Student: The target is a DUF6884 domain-containing protein from Treponema: MGKIIGLIACSSTKLGKNSPAEKYLAKDIYKGHTFILSKEEGLKKYKCEEWYILSGKYGLLDKDEYISYYNLYLGKQSTEYKKKWAEDVLNKLKSKYELKNDIFYIFGGKSYYEHLMPHLNCVVFRYKNSNCIDLDKKNEYRNGKPHDSKSDRIKK

The starting nanobody, numbered sequentially along its chain, is: QVQLQESGGGLVQPGGSLRLSCAASGSISDLDIVGWYRQAPGKQREPVAISISADITGYAEPVKGRFTISRDNAQNKVYLQMNSLKPEDTAVYYCWLISQSQRRFSWGQGTQVTVSS

Predicted complex (target, then binder):
Amino acid sequence: MGKIIGLIACSSTKLGKNSPAEKYLAKDIYKGHTFILSKEEGLKKYKCEEWYILSGKYGLLDKDEYISYYNLYLGKQSTEYKKKWAEDVLNKLKSKYELKNDIFYIFGGKSYYEHLMPHLNCVVFRYKNSNCIDLDKKNEYRNGKPHDSKSDRIKK
Amino acid sequence: QVQLQESGGGLVQPGGSLRLSCAASGSISDLDIVGWYRQAPGKQREPVAISISADITGYAEPVKGRFTISRDNAQNKVYLQMNSLKPEDTAVYYCWLISQSQRRFSWGQGTQVTVSS
């Protein structure tokens, strides 16, 4: 029986910008709206049993690791960097999971999923681009606006 | 172990319609996620549509407004209504299902859709 694992892309908005020596739990350092919505609502809605952070700097990052502020946006990196980054993430996932049986829900943009997606049983929950299914606005994960007040209420 | 079988593909002229059906061998619950992918010759597989529930669906940009995913959990079926078909919609279409209770990702065998004059 497979597991359902959440992979949540990090955000550029992080604690500690003015205190770079201070350490925070990885699950607490990222303050972007999309990250918070994915963590607080997405994991529960889709019944993820375990979850990790996709960090541009650290790759597959355990939510309970202590880290400091960093300024590295995966999307600005070279194709070679992104492919190596994805290889490292996949190697860690292979050491923990059975990629043919386990299911991965990716909450993140193209930079994070593009080189992972061909190797995983996965679904990406984001607004449109060439490799994503565009979810109804009522899910709002891509916009980083957890309080778009109309999406869920329109159906009622 | 849920098995999926697609049907309803075929040859259709541009502007025409097709309804794809996907029969599941096991139960589909309201918590299950279902969807469709397609693969054209020489191209990578791409997502088409997803249904998280009857009220929550998503579509890839090229098909938005033309395709509709639906499901009948009582009959263990998933559908893809395809309207205003274009030559670029030519592909093998695969249904897929994620069973929450069985924790399994299942794929069908595919059905060919050809849109040509």

Tutor: All structures and binding outcomes here are computed predictions, not measurements.

Student: What does F105N do? The binder's F105, in CDR3, packs against target I103, N121 and C122.

Tutor: The variant ranks lower, with no reliable pose. A small polar amide probably cannot replace the ring's nonpolar surface.

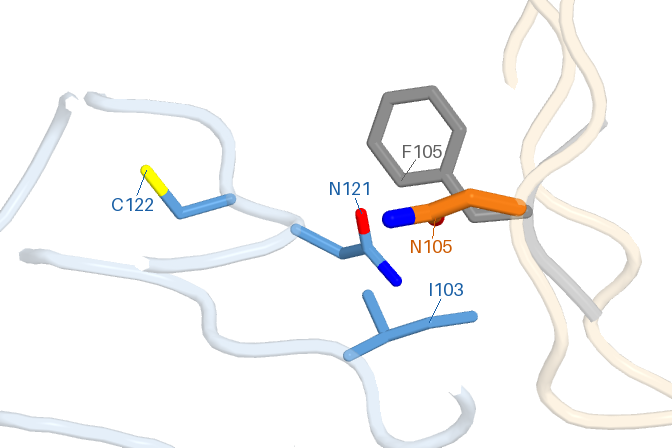
F105N overlaid on the parent's pose near target I103, N121 and C122, with the old side chain gray, the new orange and the target blue. Here and below, any dashes link polar atoms that lie close in one sampled model; the text follows the consensus of the predictions, so the two can differ.

Student: And I56T, in CDR2, where isoleucine only grazes target K45?

Tutor: It ranks higher and becomes the parent. T56 makes no lasting target contact, so the benefit may come from removing a greasy side chain beside a charged one.

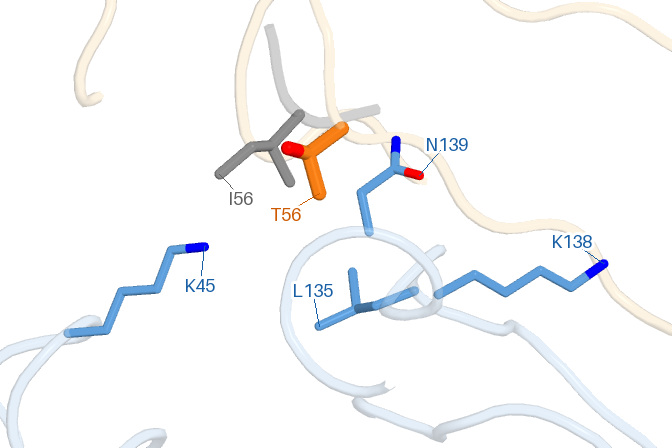
I56T with target K45, L135 and K138.

Student: What about I50W with R104K? I50 in CDR2 rests on target F125, while R104 in CDR3 brushes target I103.

Tutor: The pair ranks lower, and its placement is uncertain. Tryptophan may be too bulky beside F125, though the lysine could also contribute.

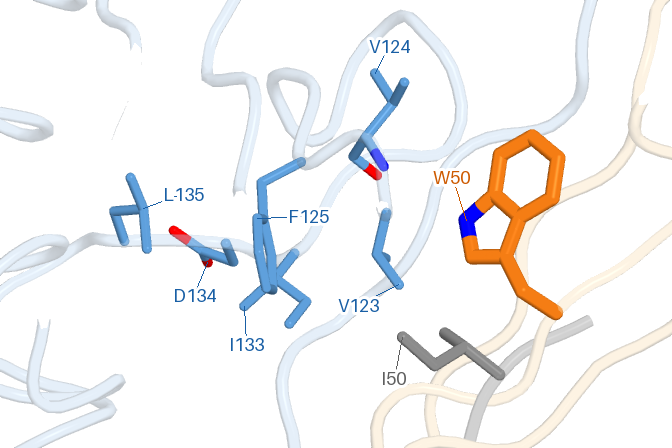
I50W with target V123, F125 and I133.

Student: Suppose I50N comes with I98K. Besides I50's contact with F125, CDR3's I98 packs against target I103, Y105 and V123.

Tutor: That ranks far lower, without a dependable pose. Both mutations put polar groups against hydrophobic surfaces, and burying a lysine's charge is likely to be especially costly.

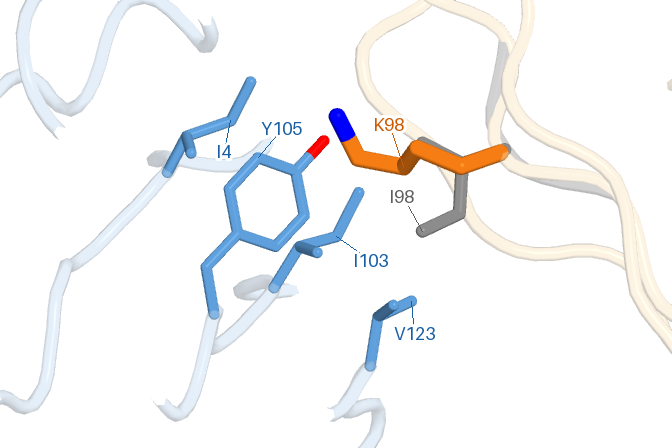
I98K on the parent's pose, with target I103, Y105 and V123.

Student: How do G58V and Q102V fare? G58 in CDR2 has no stable contact, and Q102 in CDR3 just reaches target M1.

Tutor: Far lower, with no convincing pose. Those sparse contacts don't explain it, although valine might crowd a space or backbone shape that suits glycine.

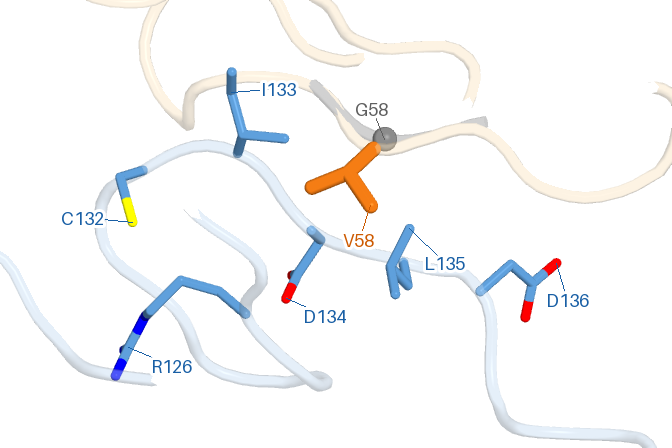
G58V on the parent's pose, with target I133, D134 and L135.

Student: What if F105L puts leucine where the ring meets target I103, N121 and C122?

Tutor: The variant ranks lower and cannot be placed confidently. Hydrophobicity alone seems insufficient, so the ring's size or flatness may matter.

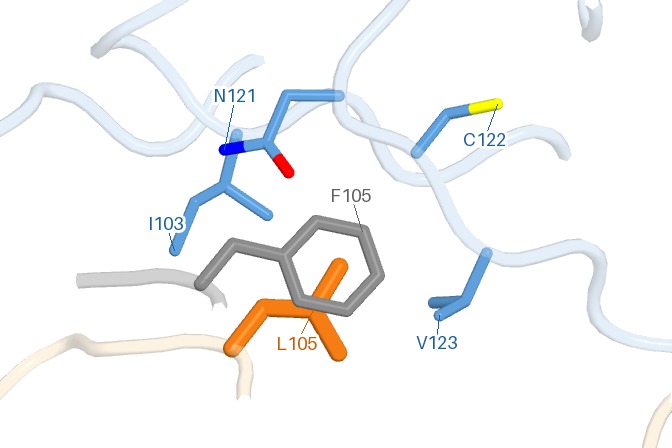
F105L with target I103, N121 and C122.

Student: And G58E with Y59W, at two CDR2 positions without steady target contacts?

Tutor: Together they rank lower, leaving the pose unresolved. Losing glycine may again matter, as may acid near target D134, but the tryptophan's effect can't be separated.

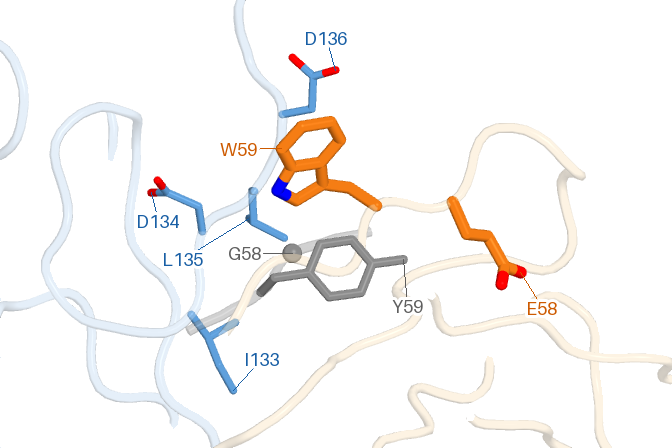
G58E and Y59W on the parent's pose, with target I133, D134 and D136.

Student: What about Y59F with R103Y? Y59 has no firm contact, but CDR3's R103 lies against target G2 and I4 and forms a salt bridge with E49.

Tutor: This ranks far lower, and no trustworthy pose emerges. Tyrosine cannot supply the positive charge that E49 pairs with, a plausible cause.

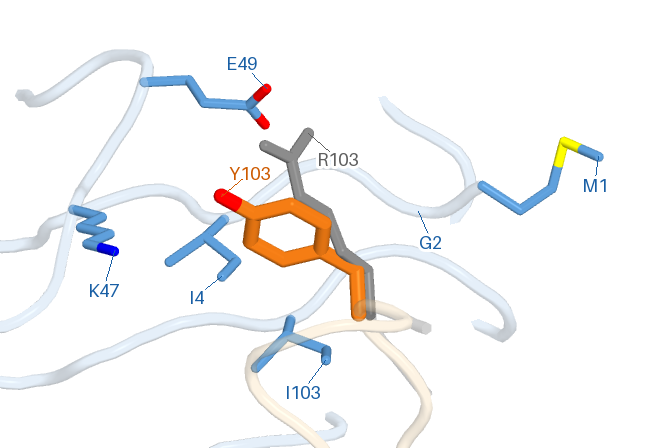
R103Y on the parent's pose, with target G2, I4 and E49.

Student: Take R104L with F105H. The arginine skims target I103, and the phenylalanine covers I103, N121 and C122.

Tutor: The ranking falls far lower, with no settled pose. Histidine keeps a ring, but a smaller, more polar one that probably fits poorly. R104L may share the blame.

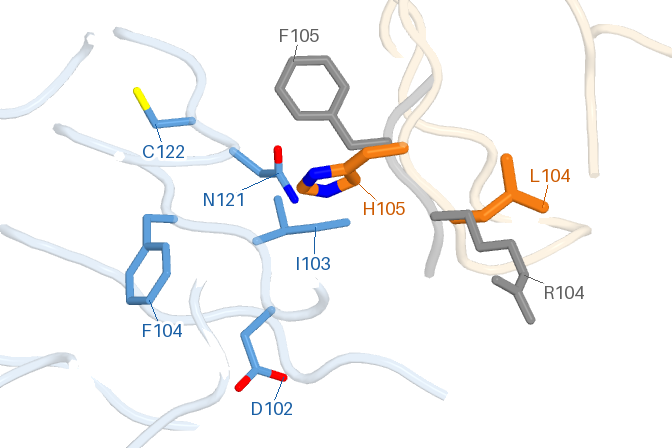
R104L and F105H on the parent's pose, with target I103, N121 and C122.

Student: And Y59F alone, where tyrosine holds no steady contact?

Tutor: It ranks about the same, so the parent stays. F59 makes no steady contact either. The hydroxyl seems dispensable, which points to R103Y in the earlier pair.

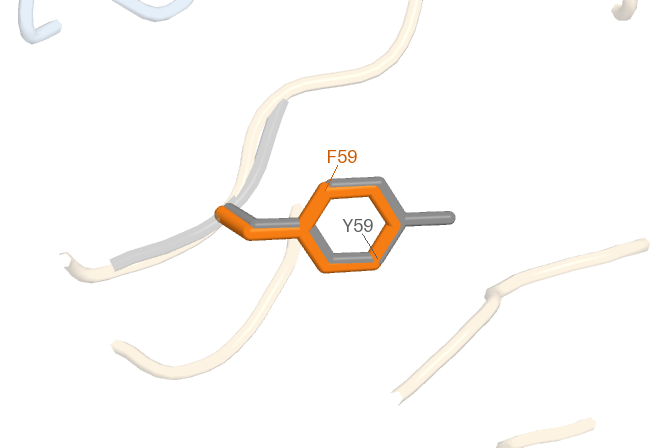
Y59F, with the parent overlaid on the new pose and no target residue close enough to draw.

Student: What happens with I52V and T56D in CDR2? I52 packs against target Y46 and F125, while T56 has no regular partner.

Tutor: They rank higher, and both enter the parent. V52 keeps the Y46 contact, D56 forms a salt bridge with target K45, and the binder's Q100 gains a hydrogen bond to Y46's backbone. The charge pair is an appealing explanation, but neither mutation is isolated.

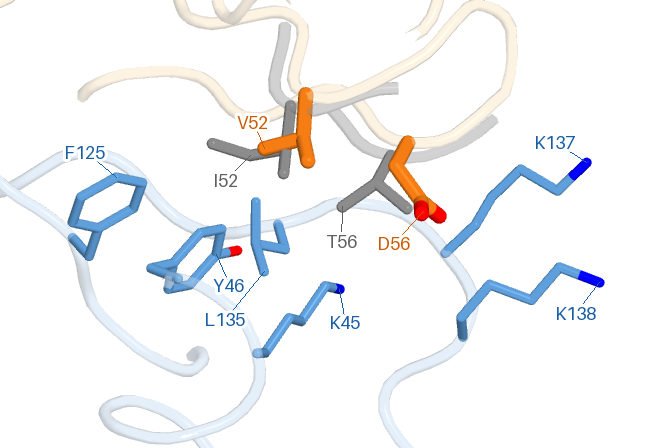
I52V and T56D with target K45, Y46 and F125.

Student: Now Y59F with I98V? In this parent, Y59 grazes target C132 and I133, and I98 presses on target I103, Y105 and V123.

Tutor: The variant ranks far higher and is the new parent. F59 brushes target R126, and V98 touches its three partners only lightly. The binder's R103 gains a backbone-to-backbone hydrogen bond with target G2, and its F105 adds packing on C122. Perhaps the smaller valine lets CDR3 settle closer. Y59F was neutral alone, but in a different parent, so crediting I98V remains an inference.

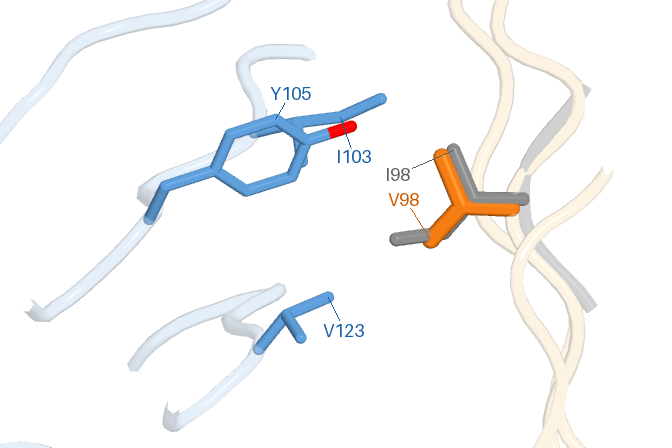
I98V with target I103, Y105 and V123.

Student: How about T57N and S101M? T57 in CDR2 lacks a steady contact, and S101 in CDR3 lightly touches target M1.

Tutor: The ranking is essentially unchanged, and neither is kept. N57 finds no partner, and M101 still only brushes M1. The pose shifts and the binder's framework R45 gains a hydrogen bond to target M117's backbone, with no evident net benefit.

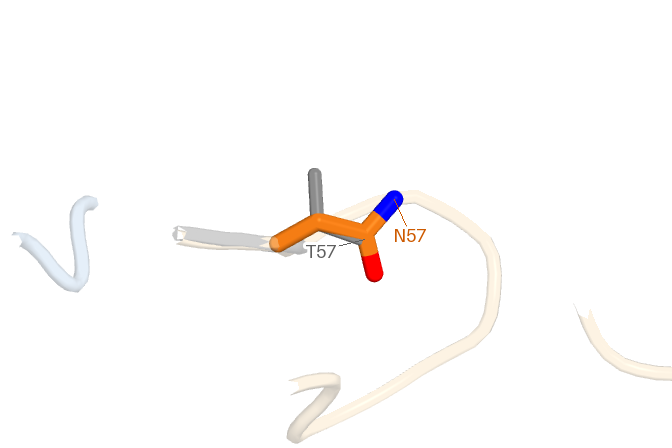
T57N, with the parent overlaid on the new pose and no target residue close enough to draw.

Student: And T57W with F105T, changing that unengaged threonine and the ring against target I103, N121 and C122?

Tutor: Far lower, with no credible pose. A short, polar threonine probably leaves that patch uncovered, though the added tryptophan could interfere too.

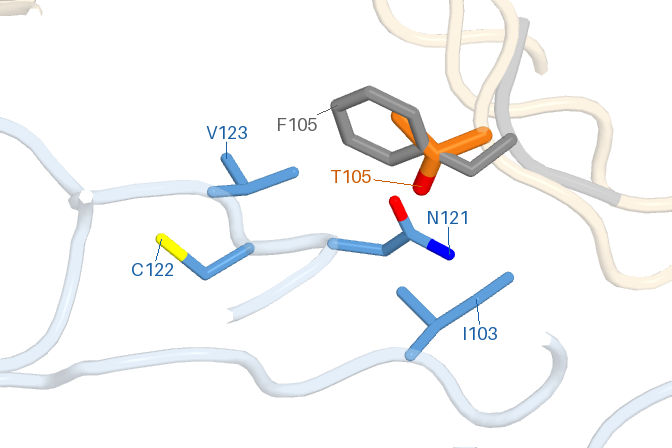
F105T on the parent's pose, with target I103, N121 and C122.

Student: What of I50R with R103Q? I50 sits on target F125. R103 packs against target M1, G2 and I4, hydrogen-bonds to G2's backbone and pairs with E49.

Tutor: They rank far lower. In a shifted pose, R50 still packs on F125 and the binder's R45 bonds to target M117's backbone, but Q103 only skims the arginine's former partners. Losing the salt bridge and G2 hydrogen bonds probably hurts, and a charge at binder position 50 may too.

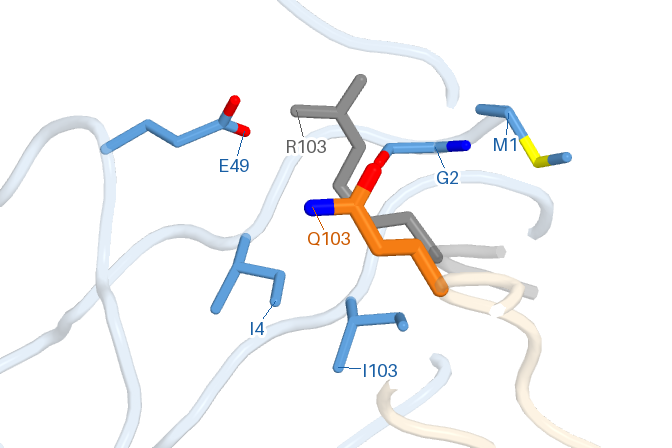
R103Q with target M1, G2, I4 and E49.

Student: Consider I50V with F105L, trimming the residues on target F125 and on I103, N121 and C122.

Tutor: This ranks lower. V50 retains F125, and L105 keeps the ring's partners while adding V123. But the pose moves: the binder's Y37 loses its hydrogen bond to C122's backbone, its P47 leaves M117, and its Q100 loses a hydrogen bond to target Y105. Since F105L also ranked lower alone, the ring may help position the whole binder.

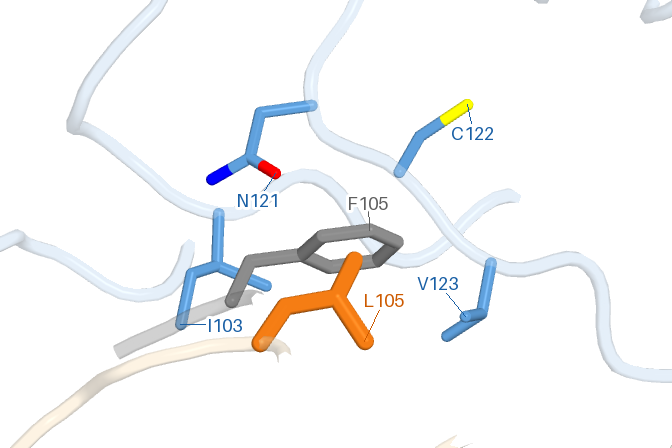
F105L with target I103, N121, C122 and V123.

Student: And G58R with R103I? G58 has no steady contact, while R103 holds target M1, G2, I4 and E49.

Tutor: The pair ranks far lower, with no reliable placement. Isoleucine cannot form the salt bridge, and the glycine is lost too, so either could be responsible.

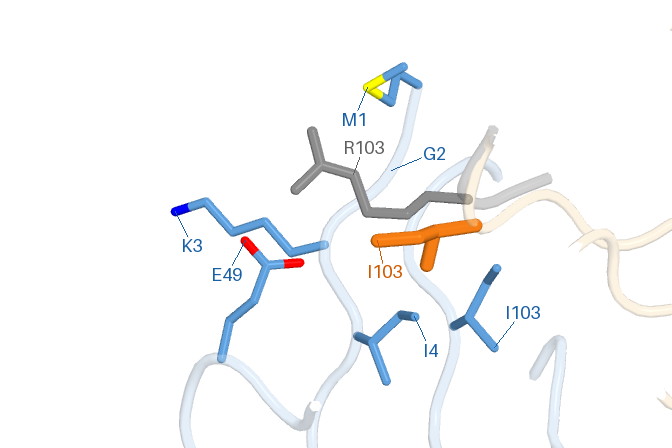
R103I on the parent's pose, with target G2, I4 and E49.

Student: Which design comes out best overall?

Tutor: The one carrying I52V, I56D, Y59F and I98V. It ranks far higher than the start, and its predicted interface is confident: QVQLQESGGGLVQPGGSLRLSCAASGSISDLDIVGWYRQAPGKQREPVAISVSADDTGFAEPVKGRFTISRDNAQNKVYLQMNSLKPEDTAVYYCWLVSQSQRRFSWGQGTQVTVSS

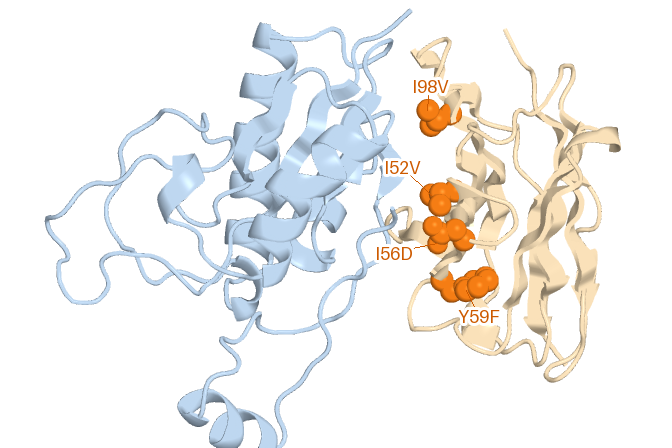
The final complex, with the target pale blue, the binder pale orange and side chains that differ from the start as orange spheres.

Student: So what does this target want from a binder?

Tutor: The predictions favor hydrophobic packing with well-placed charges. In CDR3, that means phenylalanine at 105 against target I103, N121 and C122, arginine at 103 for target G2 and E49, W96 on target V123, and a small nonpolar residue such as valine at 98. The binder's Q100 adds a hydrogen bond to target Y105.

The binder's I33, I50 and V52 cover target Y46 and F125, and aspartate at 56 appears to suit nearby K45. Framework residues Y37, R45 and P47 meet target M117, though these, like I33, W96 and Q100, go unmutated here.

The predictions argue against replacing the binder's F105 or R103 and against a charge at 98. Every variant changing I50 or G58 also ranks lower, but always with a second mutation, so keeping those two is a more tentative preference.